The starting design is a 65-residue minibinder that lays two helices against its target, a response regulatory domain-containing protein. Every structure and binding change here is a computer prediction, not a measurement.

The target: MKKIDCIYIVDDDPITVFGIKKMLKSIVICKDINTFKNGKLALDDLKKRIDKGSILPEVIFLDINMPIMDGWEFLEEFVSLKLEEKIIINVITSSIDPLDYQKWNSYRLKCLHYISYKNKPLYKIDGTDLERINLAS

The starting binder: QSPLKALFRIYLSEFLKLLEKKDEIKKKGDKNDDDIEELDKKIDSYYEIVLSLKYLVKREERRNQ

Backbone model:
Amino acid sequence: MKKIDCIYIVDDDPITVFGIKKMLKSIVICKDINTFKNGKLALDDLKKRIDKGSILPEVIFLDINMPIMDGWEFLEEFVSLKLEEKIIINVITSSIDPLDYQKWNSYRLKCLHYISYKNKPLYKIDGTDLERINLAS
Amino acid sequence: QSPLKALFRIYLSEFLKLLEKKDEIKKKGDKNDDDIEELDKKIDSYYEIVLSLKYLVKREERRNQ
Repeated sequence: MKKIDCIYIVDDDPITVFGIKKMLKSIVICKDINTFKNGKLALDDLKKRIDKGSILPEVIFLDINMPIMDGWEFLEEFVSLKLEEKIIINVITSSIDPLDYQKWNSYRLKCLHYISYKNKPLYKIDGTDLERINLAS
Repeated sequence: QSPLKALFRIYLSEFLKLLEKKDEIKKKGDKNDDDIEELDKKIDSYYEIVLSLKYLVKREERRNQ
């Protein structure tokens, strides 16, 4: 199994959070899985880790529709941090709106991070979601 | 008010209670693996039910639009 030091799950739906954790248990060894009910909480924790020089997440599962700070607002702030390491961001949405797909594509093209786009419900997570074997810059 | 939506809320409530119960057991530091394993099986069963009901409720809402 792949070993990952830190994973973020940013989603206010406890059904989705449980499902992601359940699928991860079978494919990854990770002792630092952090869950956040909105983008603000996740961003605050990330900034604290940056300030302290702590381990940053290698993989983020990011819901779009959340209270307080939605997933697009989180992405905007996240990209502005200009982190040196490439982070895998799996955007997970129940949206069928083409504008959300266009927003995803714009973020994918303007930063060094790997940003994927997945529909809910999420039935499967595999190694390509965690490592992206083709993570070429 | 949909009977399917009411059923979803009931099962979701029970699912969340089971998750909370597991968290409380973990905070106490008890090492009864058989009790945790039995709880995990129940949680998994309720998860499958809740996931299915969520899908069906969403389908019903789309049909009513």

Two greasy target residues anchor the interface. The binder's F8, L12 and V50 gather around target I15, while its F15, L19 and I43 surround target F18. Binder Y47 spans both and reaches target G19 and K22. Further out, binder L16 rests on target P14, and binder L51 on target P121 and Y123. Salt bridges join binder D44 to target K22 and binder K54 to target D13. Each mutant is made from, and compared with, the best binder so far: the incumbent.

Honestly, the F15->L, L51->Y mutant looks like a big step backward in predicted binding. The model cannot place it with confidence, so there are no new contacts to read. Leucine offers target F18 less surface than the old ring, and tyrosine brings bulk and a hydroxyl toward target P121 and Y123. Either could be responsible.

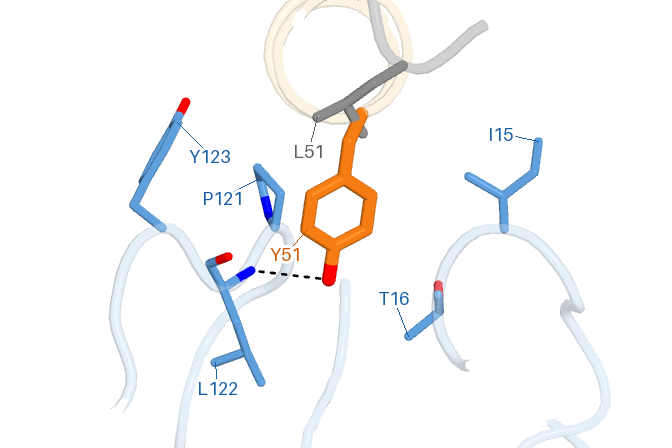
L51->Y beside target I15, T16, P121, L122 and Y123, with the old side chain gray, the new one orange and target residues blue. These views use one predicted model apiece and draw its polar contacts as dashes; only those that persist from model to model count as bonds in the text.

My guess from the modelling is that D44->P with K54->F greatly weakens binding. The pair removes the charges that met target K22 and D13, and no reliable complex emerges. Proline also lacks the backbone NH that a helix uses for hydrogen bonding, so the second helix itself may suffer.

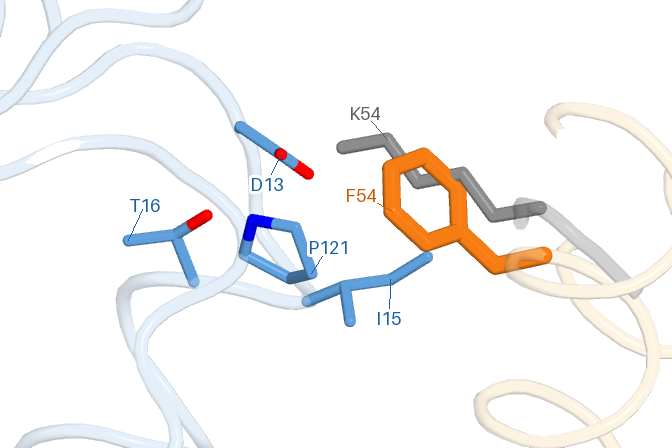
K54->F beside target D13, I15, T16 and P121.

The calculations indicate that L12->I, F15->N, L16->F and Y47->D together strongly disfavor complex formation. The original residues cover a stretch of target helix from P14 to K22, and the mutant finds no definite seat there. I suspect the cost lies in swapping two aromatic rings for small polar groups beside target F18, though neither swap is isolated.

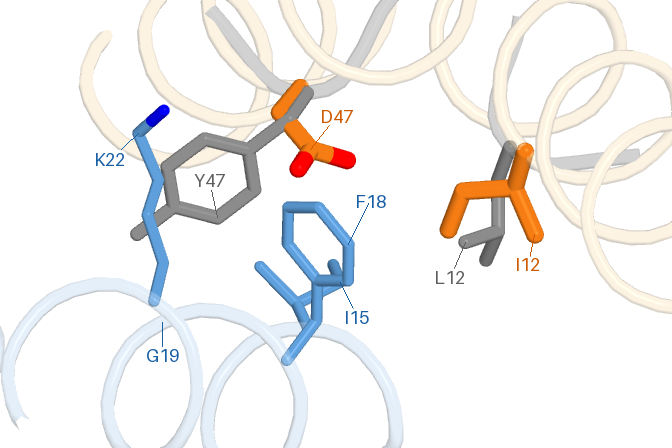
Y47->D and L12->I, laid onto the incumbent's pose, with target I15, F18, G19 and K22.

Once L16->W is introduced, the design is predicted to bind far more weakly. Here a single change is enough to leave the docking uncertain. The leucine sits on the first helix against target P14, and tryptophan's double ring is probably too much to fit beside that rigid proline.

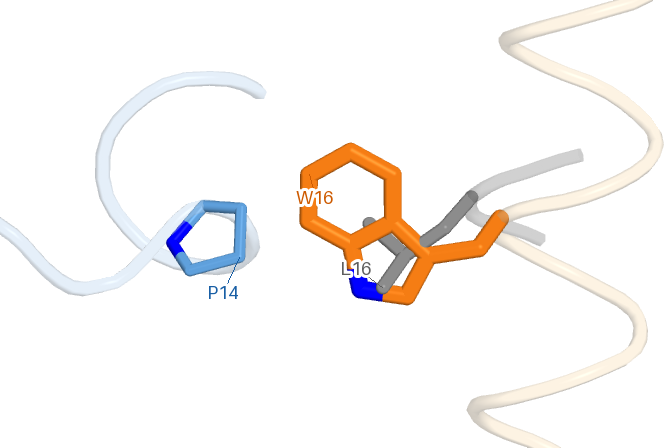
L16->W beside target P14.

The L19->V, L51->E mutant looks like a major setback in the predictions. The shorter valine loses steady contact with target F18. The glutamate lies against target I15 instead of P121 and Y123, putting a charge beside a hydrophobic side chain. Both helices seem to give up useful nonpolar packing.

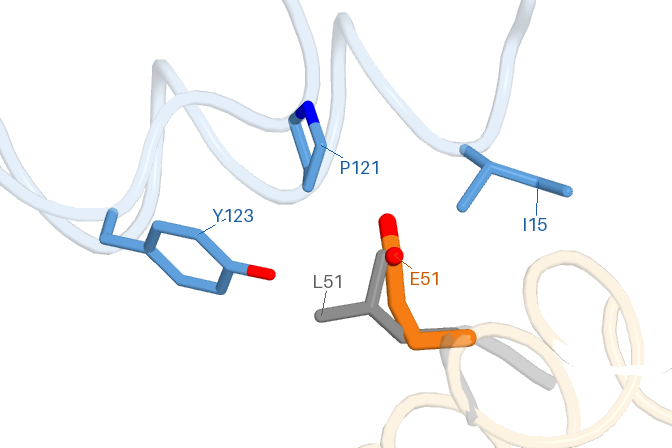
L51->E beside target I15, P121 and Y123.

I expect from the model that F15->I, L19->F, I43->V and D44->P sharply weaken binding. Three side chains around target F18 change shape at once, and the bridge to target K22 gives way to a potential helix breaker. With no trustworthy arrangement to inspect, I can't separate those effects.

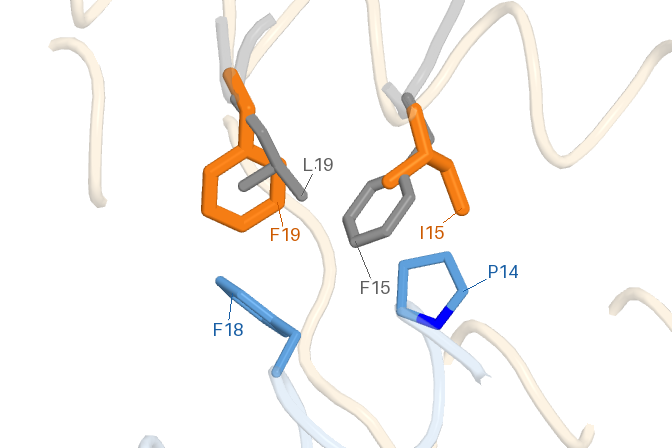
F15->I and L19->F, overlaid on the incumbent's pose, with target P14 and F18.

By calculation, I43->M, D44->Y, L51->Y and K54->A heavily disfavor the complex. Neither original salt bridge can form, the side chains facing target F18, P121 and Y123 are altered, and the binder's position becomes unclear. No proline is involved this time, which makes the lost charges plausible suspects, alongside the altered packing.

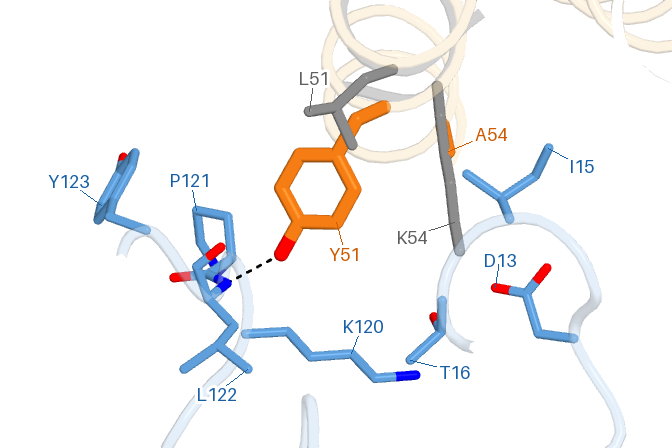
L51->Y and K54->A beside target D13, I15, T16, K120, P121, L122 and Y123.

With L12->M, F15->D, L19->F and K22->R in place, the design becomes a much weaker predicted binder. The binder's own K22 sits near target K25, and arginine keeps that pairing of like charges. The other changes rework the cover over target I15 and F18. Aspartate in place of a ring looks especially costly, but the model offers no dependable complex to confirm it.

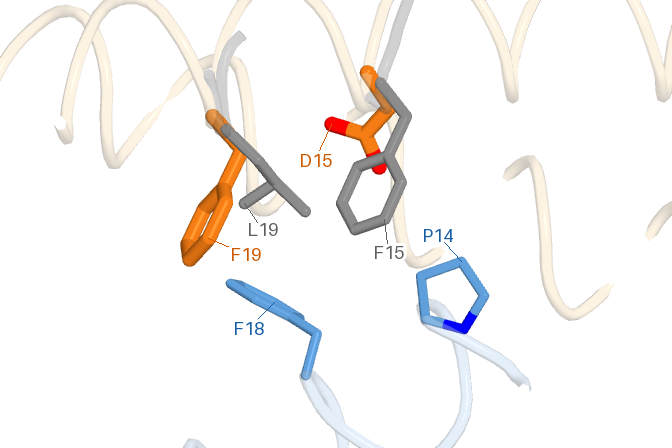
L19->F and F15->D, laid onto the incumbent's pose, with target P14 and F18.

Frankly, the L16->P, Y47->W mutant looks like a long step backward for modelled binding. Proline may distort the first helix where it meets target P14, while tryptophan may overfill the tyrosine's berth over target G19, between I15, F18 and K22. Where the mutant sits is unresolved.

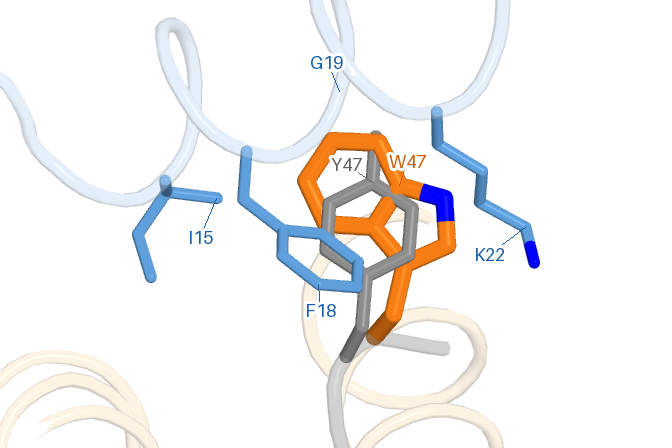
Y47->W beside target I15, F18, G19 and K22.

My reading of the prediction is that F15->V with L51->W weakens binding severely. Valine has much less reach toward target F18 than phenylalanine, and tryptophan needs much more room than leucine by target P121 and Y123. A gap, crowding or both could explain why no convincing fit appears.

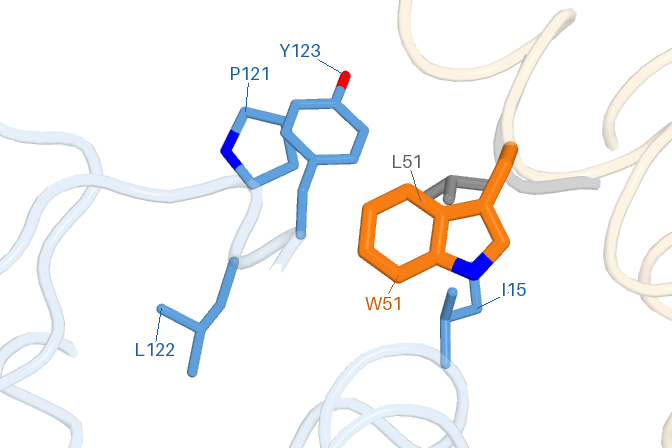
L51->W, overlaid on the incumbent's pose, with target I15, P121, L122 and Y123.

The calculations say that L12->M with F15->H works strongly against complex formation. Methionine is floppier than the leucine on target I15, and histidine is smaller and more polar than the phenylalanine on target F18. Just any ring may not do at binder position 15, though the paired change and uncertain docking leave that open.

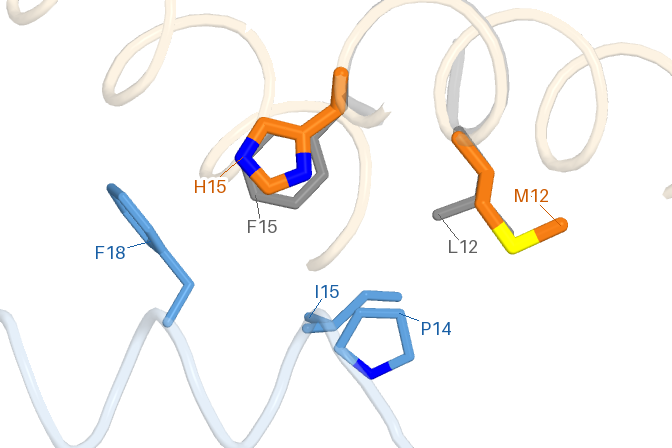
F15->H and L12->M, laid onto the incumbent's pose, with target P14, I15 and F18.

Once F15->L and L16->I go in, the binder is expected to hold far more loosely. Both positions stay hydrophobic, yet the model no longer settles them against target F18 and P14. Shape evidently matters as well as greasiness: one change removes a flat ring, and the other moves a branch next to the backbone.

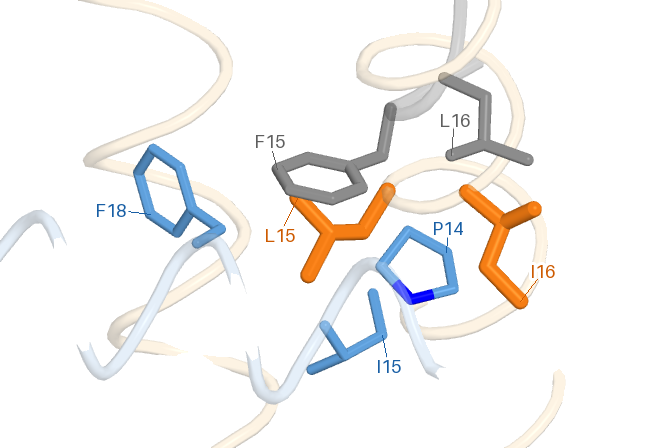
F15->L and L16->I beside target P14, I15 and F18.

Honestly, the K54->R mutant looks like an improvement in predicted binding. Arginine keeps lysine's salt bridge to target D13 and also leans on target I15. Its longer side chain and broad, flat tip seem to suit a spot where an acid adjoins a hydrophobic patch. This becomes the incumbent.

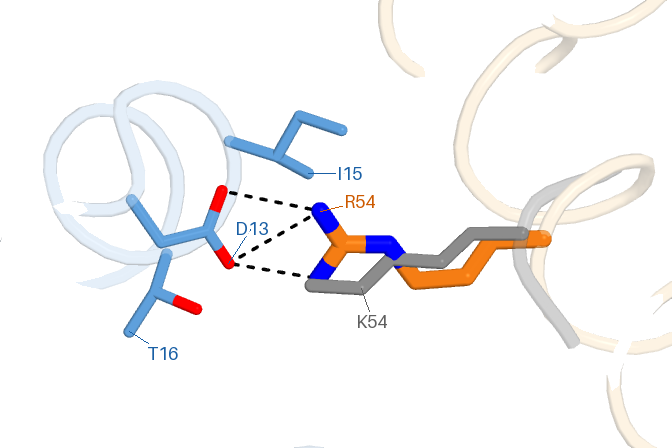
K54->R beside target D13, I15 and T16.

My guess, going by the model, is that adding L12->F, L16->V, L51->F and K58->W strengthens binding. Binder F12 now covers target P14 as well as I15, perhaps compensating for the smaller V16, which only grazes P14. In the incumbent, binder L51 merely brushes target I15, whereas F51 sits against target P121 and Y123, good partners for an aromatic ring. Neither lysine nor tryptophan at binder position 58 makes a consistent contact. The phenylalanines are the likeliest contributors, but the credit belongs to the set, and all four changes carry forward.

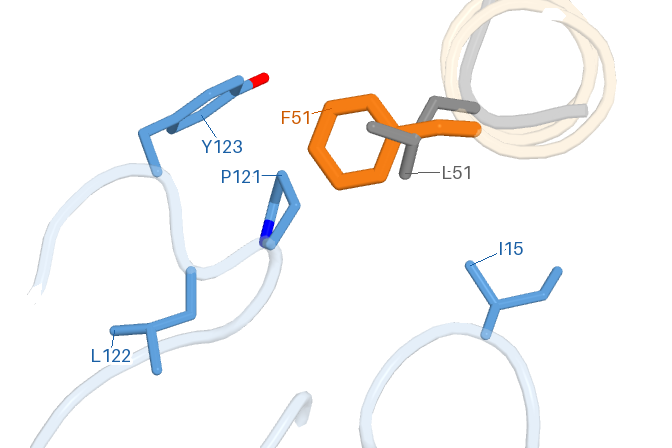
L51->F beside target I15, P121, L122 and Y123.

The calculations indicate that I43->L with Y55->A favors complex formation. Binder position 43 stays against target F18, and position 55 goes from skimming target Y123 to skimming P121 and Y123. The clearer gains lie elsewhere: binder F51 reaches target L122, R54 hydrogen-bonds to target T16, and W58 settles against target S94. Removing the tyrosine may let the second helix nestle closer, or the leucine may adjust its seating. Both changes join the incumbent.

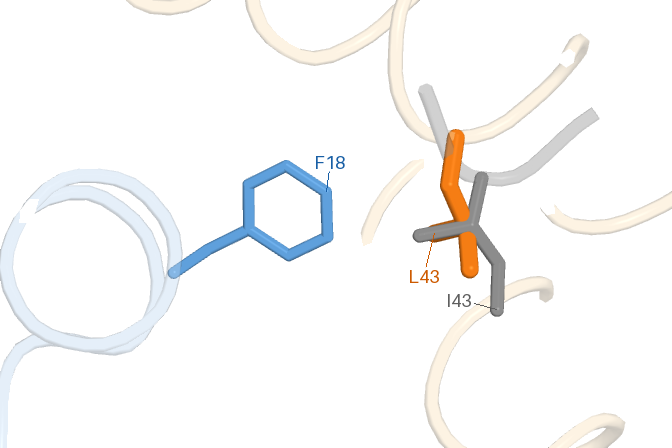
I43->L beside target F18.

Once Y47->H and W58->R are introduced, the design becomes a far weaker binder in the model. In the incumbent, Y47 spans target I15, F18, G19 and K22, and W58 lies against target S94, K120 and P121. Histidine offers less surface, and arginine would bring a positive charge near target K120. Either might explain why the mutant has no clear placement, and neither is kept.

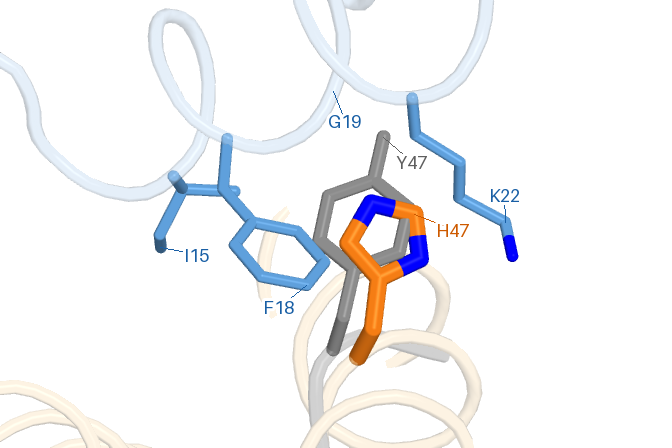
Y47->H, overlaid on the incumbent's pose, with target I15, F18, G19 and K22.

The best design overall therefore carries L12->F, L16->V, I43->L, L51->F, K54->R, Y55->A and K58->W. Its predicted binding is far better than the starting design's, and its interface is modelled with confidence.

The final binder: QSPLKALFRIYFSEFVKLLEKKDEIKKKGDKNDDDIEELDKKLDSYYEIVFSLRALVWREERRNQ

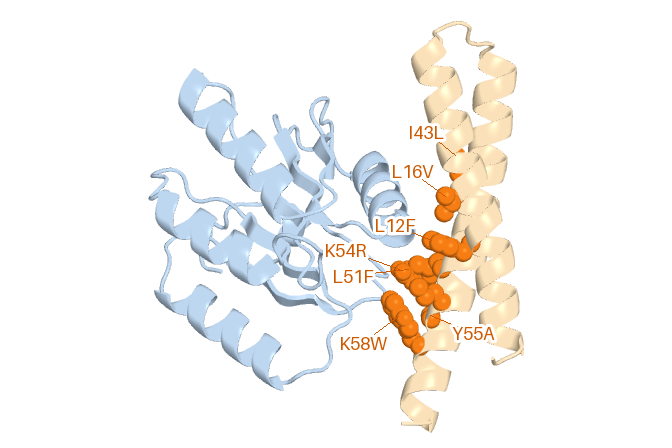
The whole final complex, with the target pale blue, the binder pale orange and side chains that differ from the start as orange spheres.

For this target, the predictions favor a closely fitted hydrophobic cover over P14, I15 and F18. The binder supplies it with aromatic rings at 8, 12 and 15, aliphatic side chains at 19, 43 and 50, and a tyrosine at 47 lying across the target helix. Against the target's loops, the favored design has phenylalanine at 51 and tryptophan at 58, with a small residue at 55 between them and R62 hydrogen-bonding to the backbone of target S94. Complementary charges complete the fit: aspartate at 44 for target K22, and arginine in preference to lysine at 54 for target D13.

The predictions argue directly against tryptophan at binder position 16. With less certainty, because the changes come in groups, they also discourage prolines in the helices, giving up the salt bridges, replacing binder F15 or Y47, and putting charged or small polar side chains on the target's hydrophobic patch.